# Substitutions in a nanobody against cyanophage Pam3 gp18

The site on the cyanophage baseplate Pam3 plug gp18 domain-containing protein posed a problem of mixed chemistry. Its strands presented mostly nonpolar side chains, while the neighboring loops carried several acidic ones. A binder had to cover the greasy surface without stripping water from the carboxylates and leaving them unpaired. All structures and binding outcomes described here were computed rather than measured.

Target sequence: MNLQEIPLTPNNQHFSITLAGQLLNMRIIWRDAAGWVMDLMNSADEVLISGAPLVPGVDLLAQYKHLGIKGALVVAVENTAEQYPSKTNLGLASHLYFIPESP

Starting nanobody (VHH) sequence: EVQLVESGGGLVQPGGSLRLSCTTSTSGFIILFMGWYRQAPGKQRELVASITRDGRTRYADSMKGRFTISRDNARNTVFLEMNNLTTEDTAVYYCNAIAVSSDRRVHGYWGQGTQVTVSS

Modelled complex:
Amino acid sequence: MNLQEIPLTPNNQHFSITLAGQLLNMRIIWRDAAGWVMDLMNSADEVLISGAPLVPGVDLLAQYKHLGIKGALVVAVENTAEQYPSKTNLGLASHLYFIPESP
Amino acid sequence: EVQLVESGGGLVQPGGSLRLSCTTSTSGFIILFMGWYRQAPGKQRELVASITRDGRTRYADSMKGRFTISRDNARNTVFLEMNNLTTEDTAVYYCNAIAVSSDRRVHGYWGQGTQVTVSS
């Protein structure tokens, strides 16, 4: 199975991305109490997922199967499966991956 | 599960070189990234180098220019080439892998370690 890394930087960011053939907009924002948080929007900027924290070790899309995005989004941090991405290590020592479902 | 087997450690004189190998075997896992860490007696385990699945590398500042991490995807093997070794490089070197299982959970795995000793 092919695996897609979503390149991030340790900054608030908003960009277009294709996941499993579906064009989406993704926003990653640091929020003090919650850490890094993801919003996911369709191409018309209608919100599909709001305020999902970048929790390591689990599929961020597990509760959103109704959206039809065929795959999993997982966060992994170097050296440990349980550390959260820090304010300064996002995209450096912490990584976001999309794992498509097999065809 | 992921299994990691390190090899290539040993005794070497200062200024010498060694190549460490870490071979992975997996069943039902995708390796996201791997790394080499080391621990000298009385010190904390520290990063030496890491490499992502697509080949991007990171090095601890003190290792830049002397150590090179690389991988051979066909053999599921990651290498650490260590050059210009000094006694400060004496440590147990550990291979680490971060992998995702078929149920989309992320796990960390460590090898048993291989001893590198630099002395004249």

Residues were numbered sequentially along each chain, without an antibody numbering scheme. A script chose the substitutions, all in the binder, and each variant was built on the running best and compared with it.

## D54T

Binder D54, in CDR2, sat close to the like charge of target E5. Scoring D54T suggested poorer binding to the target, and the starting design remained the running best.

The threonine only grazed target E5, and binder R58 lost its contact with target L92. That loss may have outweighed any relief of charge repulsion.

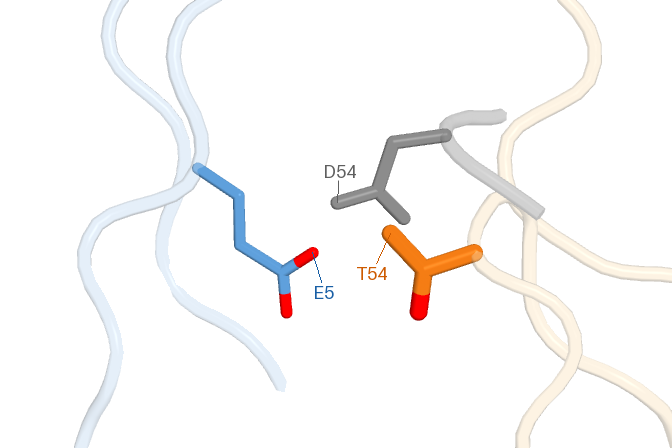
D54T beside target E5, with the old side chain in gray, the new one in orange and the target in blue. Throughout, dashed lines are the polar contacts of just the one model drawn; the text goes by what most predictions agree on, which may be fewer bonds.

## I98Q

Binder I98, in CDR3, rested against target T80. With I98Q on the binder, predicted binding went up against the running best, and the substitution was carried forward.

The glutamine made only a light contact with target V77, so added packing did not explain the gain. A neutral amide may have suited the nearby polar loop better than a branched hydrocarbon.

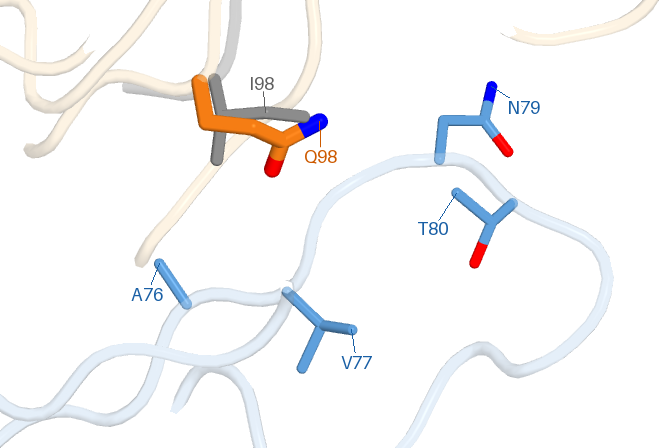
I98Q with target A76, V77, N79 and T80.

## F33Q+S50E+R104T

Binder F33, in CDR1, covered target A76, V77, E78 and H95. Binder S50, in CDR2, hydrogen-bonded to target E78, and binder R104, in CDR3, lay against target A72 and I99. Compared with the running best, F33Q+S50E+R104T produced far looser predicted binding and was dropped.

The variant could not be placed reliably on the target. Lost nonpolar surface and a new acid beside target E78 were both plausible causes, but their effects could not be separated.

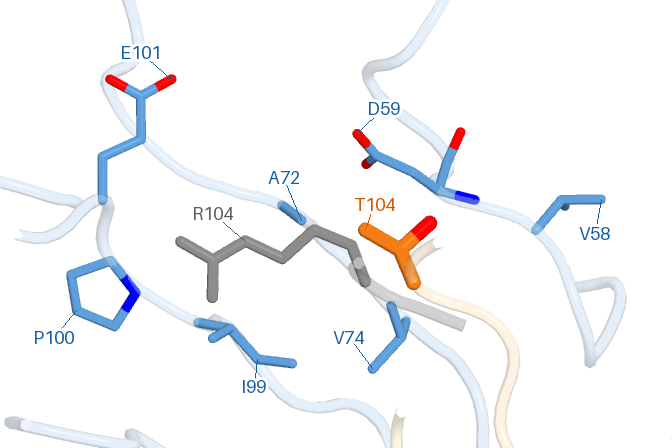
R104T with nearby target residues, including D59, A72, V74 and I99.

## L32D+R56H+R58L

Binder L32, in CDR1, touched target L3 and Y97. In the binder's CDR2, R56 formed a salt bridge with target E5, while R58 formed one with target E78, hydrogen-bonded to the backbone of target L92 and lay along target L92 and A93. Once L32D+R56H+R58L was introduced, the nanobody became a far weaker binder in the prediction, and the variant was discarded.

No dependable bound arrangement emerged. The variant removed salt-bridging arginines and put a charge at a nonpolar contact, and either change could have been costly.

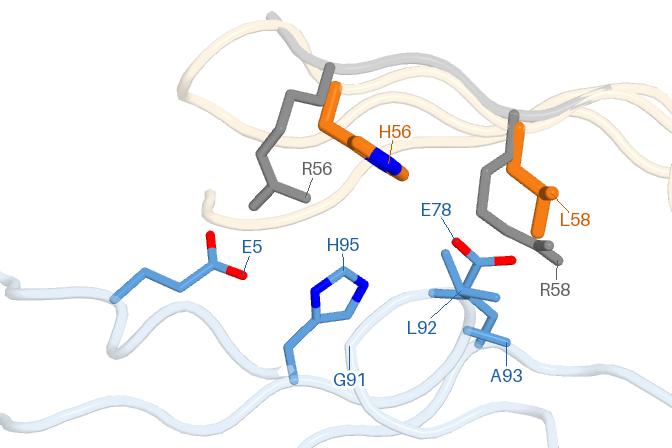
R58L and R56H laid onto the earlier design's pose, near target E5, E78, L92 and A93.

## F33I

The ring of binder F33 lay over target A76, V77, E78 and H95. The F33I variant was about the same as the running best in predicted binding, so phenylalanine stayed.

Isoleucine still reached target A76, E78 and H95, though not V77. An aliphatic side chain apparently covered this patch about as well as an aromatic one.

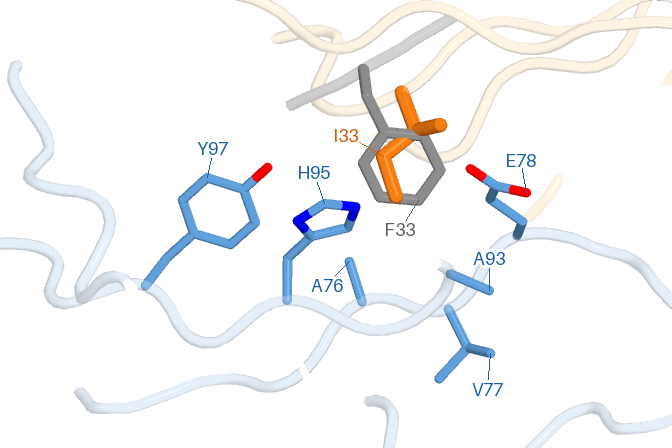
F33I with target residues including A76, V77, E78 and H95.

## L32S

Binder L32 nestled against target L3 and Y97. Scoring L32S suggested much poorer binding to the target, and leucine was retained.

The modelled complex was too uncertain to assign contacts, but the single substitution tied the loss to this position. Serine, being small and polar, probably could not replace leucine's hydrophobic packing, a reading that also fitted the variant containing L32D.

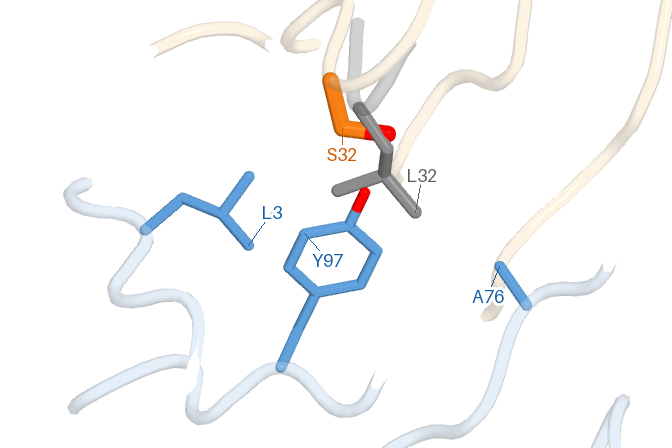
L32S with target L3, A76 and Y97.

## F33I+R56K+S101D+R104Y

Binder F33 contacted target A76, V77, E78 and H95, and binder R56 paired with target E5. In the binder's CDR3, S101 had no lasting contact, and R104 leaned on target A72 and I99. With F33I+R56K+S101D+R104Y on the binder, computed binding rose, and this variant became the running best.

Binder I33 kept all of the phenylalanine's partners, K56 hydrogen-bonded to the backbone of target G91, and binder D101 stayed unengaged. The new tyrosine touched target D59 as well as A72 and I99. Elsewhere, binder L32, S50 and T52 gained packing against target A76, E78 and H95, respectively, while binder V106 lost target V74 and A76. CDR1 and CDR2 may have seated more closely, but no single substitution could be credited.

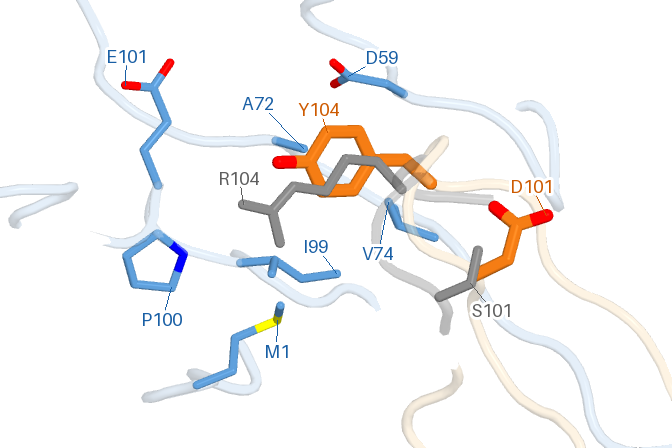
R104Y and S101D with target residues including M1, D59, A72 and I99.

## R58G

Binder R58 held a salt bridge to target E78 and a hydrogen bond to the backbone of target L92, and it rested on target L92 and A93. Compared with the running best, R58G produced far looser predicted binding and was not kept.

Glycine scarcely reached target E78, and binder I33 lost target V77. Arginine had supplied charge pairing, hydrogen bonding and packing at once, which likely explained the size of the loss.

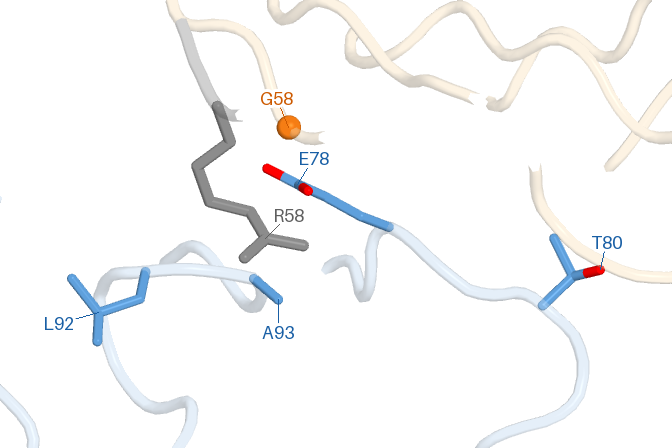
R58G with target E78, T80, L92 and A93.

## Y104W

Binder Y104 lay against target D59, A72 and I99. Once Y104W was introduced, the nanobody became a weaker binder in the model, so the running best stood.

Tryptophan touched the same residues, and binder I33 gained a contact with target Y97. The contacts did not explain the decline.

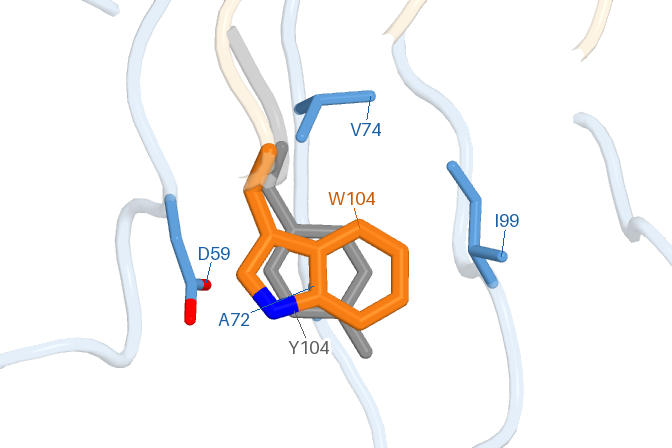
Y104W with target D59, A72, V74 and I99.

## M34T+K56R+Q98E

Binder M34, in CDR1, had no persistent target contact. Binder K56 hydrogen-bonded to the backbone of target G91, and binder Q98 brushed target V77 and N79. The M34T+K56R+Q98E variant was predicted to be a weaker binder than the running best and was set aside.

The threonine remained unengaged, and the arginine restored the salt bridge with target E5. The glutamate met target V77 and hydrogen-bonded to the backbone of target N79, and binder V106 gained target A76. However, binder L32, I33 and S50 lost packing against target A76, V77 and E78, respectively. An added negative charge near target E78 may have contributed, although this variant did not isolate it.

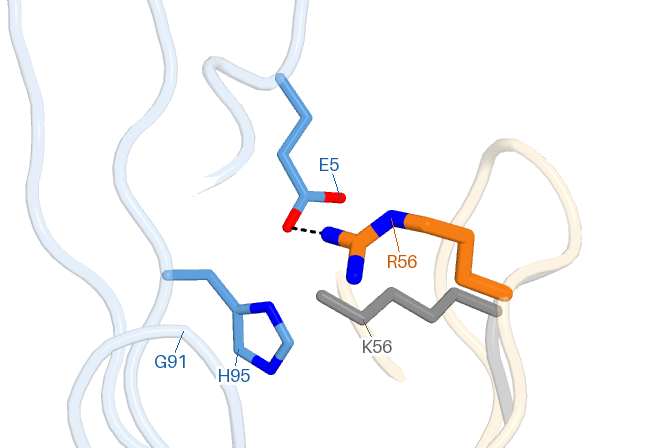
K56R with target E5, G91 and H95.

## S50H+Q98I+V106Q

Binder S50 touched and hydrogen-bonded to target E78, and binder Q98 skimmed target V77 and N79. Binder V106, in CDR3, sat against target G57, with a hydrogen bond joining their backbones. Scoring S50H+Q98I+V106Q suggested poorer binding, and the running best was unchanged.

Histidine preserved the serine's interactions, and isoleucine made only glancing contacts from target A76 to N79. Binder Q106 bonded to the backbone of target V77 in place of G57. Binder I30 and Y104 gained target I99 and V74, while binder I33, T52 and V100 lost target V77, H95 and I99, respectively. Losing the backbone pairing and reversing I98Q were both possible causes.

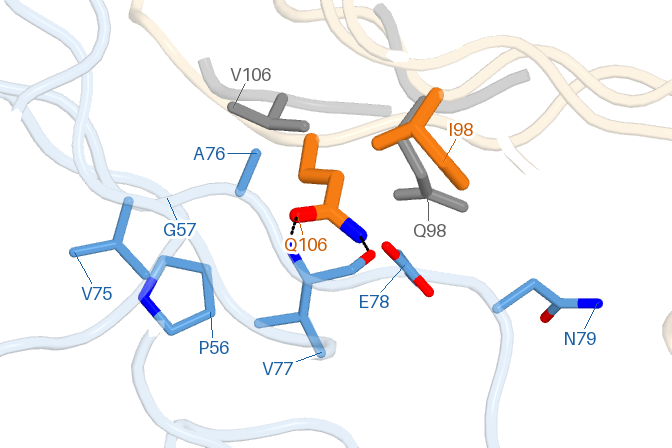
V106Q and Q98I with target residues including G57, A76, V77 and N79.

## I33H+S50L+N96T+V106W

Binder I33 covered target A76, V77, E78 and H95, and binder S50 hydrogen-bonded to target E78. In the binder's CDR3, N96 just reached target N79, and V106 paired with the backbone of target G57. With I33H+S50L+N96T+V106W on the binder, predicted binding fell far below the running best, and the variant was dropped.

Its position on the target was left uncertain. Leucine could not replace the serine's side-chain hydrogen bond, and tryptophan may have crowded target G57, but the cause could not be pinned on one substitution.

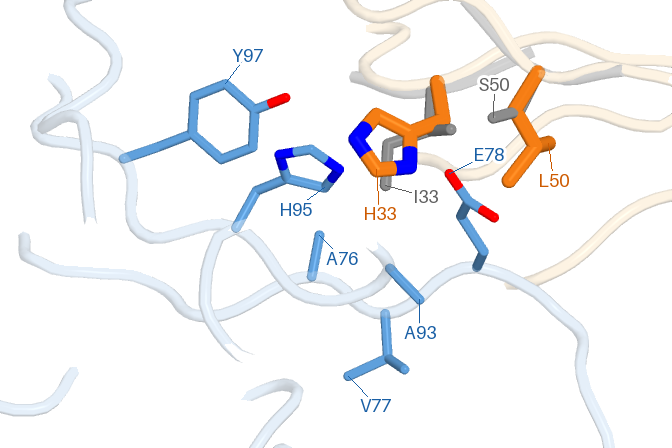
I33H and S50L laid onto the earlier design's pose, near target A76, V77, E78 and H95.

## M34T+D54T+Y104K

Binder M34 made no regular contact, binder D54 sat near the negative charge of target E5, and binder Y104 touched target D59, A72 and I99. Compared with the running best, M34T+D54T+Y104K produced tighter predicted binding, and all three were carried forward.

Binder T34 stayed out of contact, and T54 hydrogen-bonded to target E5. The lysine kept target A72 and I99 but not D59. Removing an acid and adding a base may have suited the acidic site. However, D54T alone had lowered predicted binding in the starting design, where it formed no such hydrogen bond, so any benefit from it appeared to depend on context.

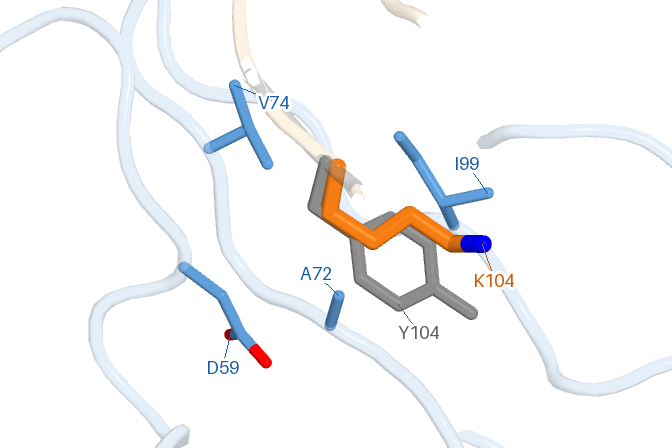
Y104K with target D59, A72, V74 and I99.

## Q98Y

Binder Q98 made faint contacts with target V77 and N79. Once Q98Y was introduced, the nanobody was expected to bind more weakly, so glutamine stayed.

Tyrosine pressed against target E78 and N79 and hydrogen-bonded to the backbones of target N79 and T80, and binder V106 gained target V74. Meanwhile, binder L32, I33 and S50 lost the same packing as in the variant containing Q98E. Closer engagement at position 98 seemed to come at the expense of the fit of CDR1 and CDR2.

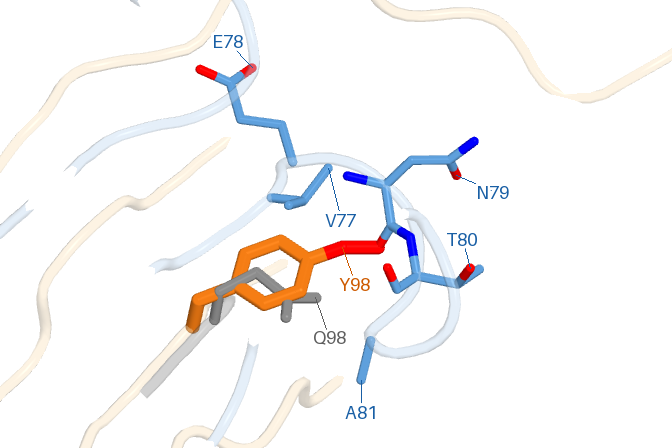
Q98Y with target V77, E78, N79, T80 and A81.

## R105L

Binder R105, in CDR3, only brushed target G57. The R105L variant was computed to be a weaker binder than the running best and was not retained.

Leucine settled against target V58, and binder V106 gained target V74, so the contacts did not account for the loss. The arginine may have offered longer-range attraction to the acidic site.

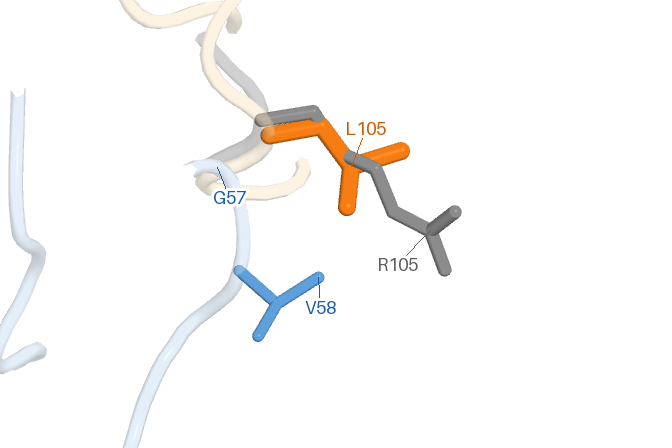
R105L with target G57 and V58.

## R53I

Binder R53, in CDR2, leaned on target L3 and formed no salt bridge with the target. Scoring R53I suggested better binding, and the variant became the running best.

Isoleucine contacted both target L3 and Y97, although a backbone hydrogen bond between binder L32 and target Y97 was lost. A compact hydrocarbon probably matched this nonpolar patch better than a long, charged side chain.

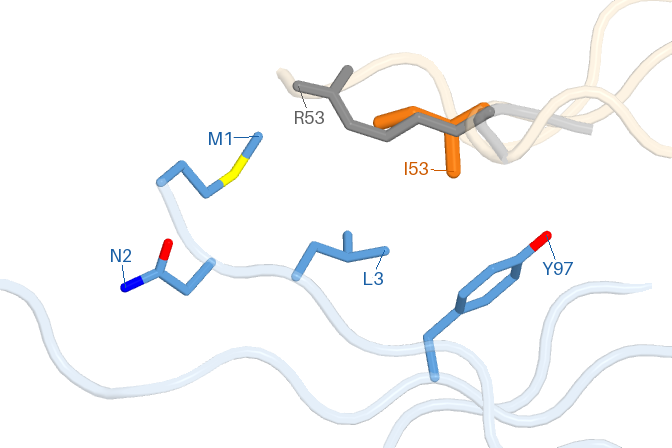
R53I with target M1, N2, L3 and Y97.

## F33I+M34T+R53I+D54T+R56K+I98Q+S101D+R104K

The best design overall was the R53I variant, which carried these eight substitutions relative to the start. It was predicted to bind far better than the starting nanobody, and its interface was modelled with confidence. In this complex, binder K56 formed a salt bridge with target E5.

Final sequence: EVQLVESGGGLVQPGGSLRLSCTTSTSGFIILITGWYRQAPGKQRELVASITITGKTRYADSMKGRFTISRDNARNTVFLEMNNLTTEDTAVYYCNAQAVDSDKRVHGYWGQGTQVTVSS

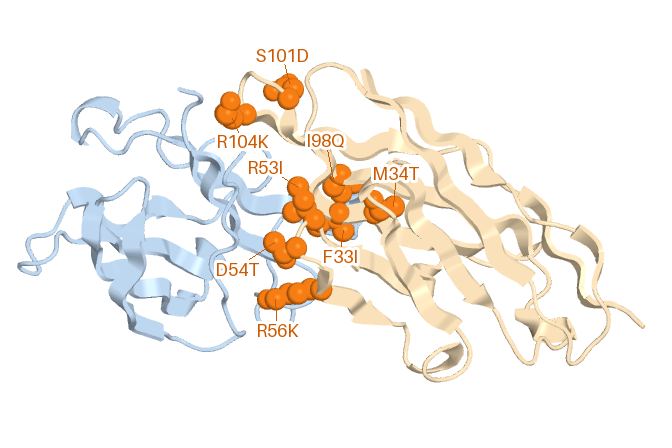
The whole final complex, with the target in pale blue, the binder in pale orange and the side chains that differ from the start as orange spheres.

## What the predictions favored at this site

The clearest requirements were binder L32, a hydrophobic side chain against target A76 and Y97, and binder R58, a long cation reaching target E78 and the backbone of target L92. Replacing either alone with a small residue caused a large predicted loss.

Around these anchors, the predictions favored nonpolar cover: isoleucine at binder position 53 for target L3 and Y97, and isoleucine or phenylalanine at binder position 33. The best design met the acids with polar or basic groups, placing binder S50 at target E78 and binder T54 and K56 at target E5. It also set binder K104 against target A72 and I99 and kept the backbone bond from binder V106 to target G57. Support for these five residues came only from combined substitutions.

At binder position 98, the predictions preferred a lightly engaged glutamine to isoleucine or tyrosine. They disfavored a small polar residue at binder position 32, glycine at 58, tryptophan at 104 and leucine in place of arginine at 105. They also went against new CDR3 contacts that came with lost packing of CDR1 and CDR2 on target A76, V77 and E78.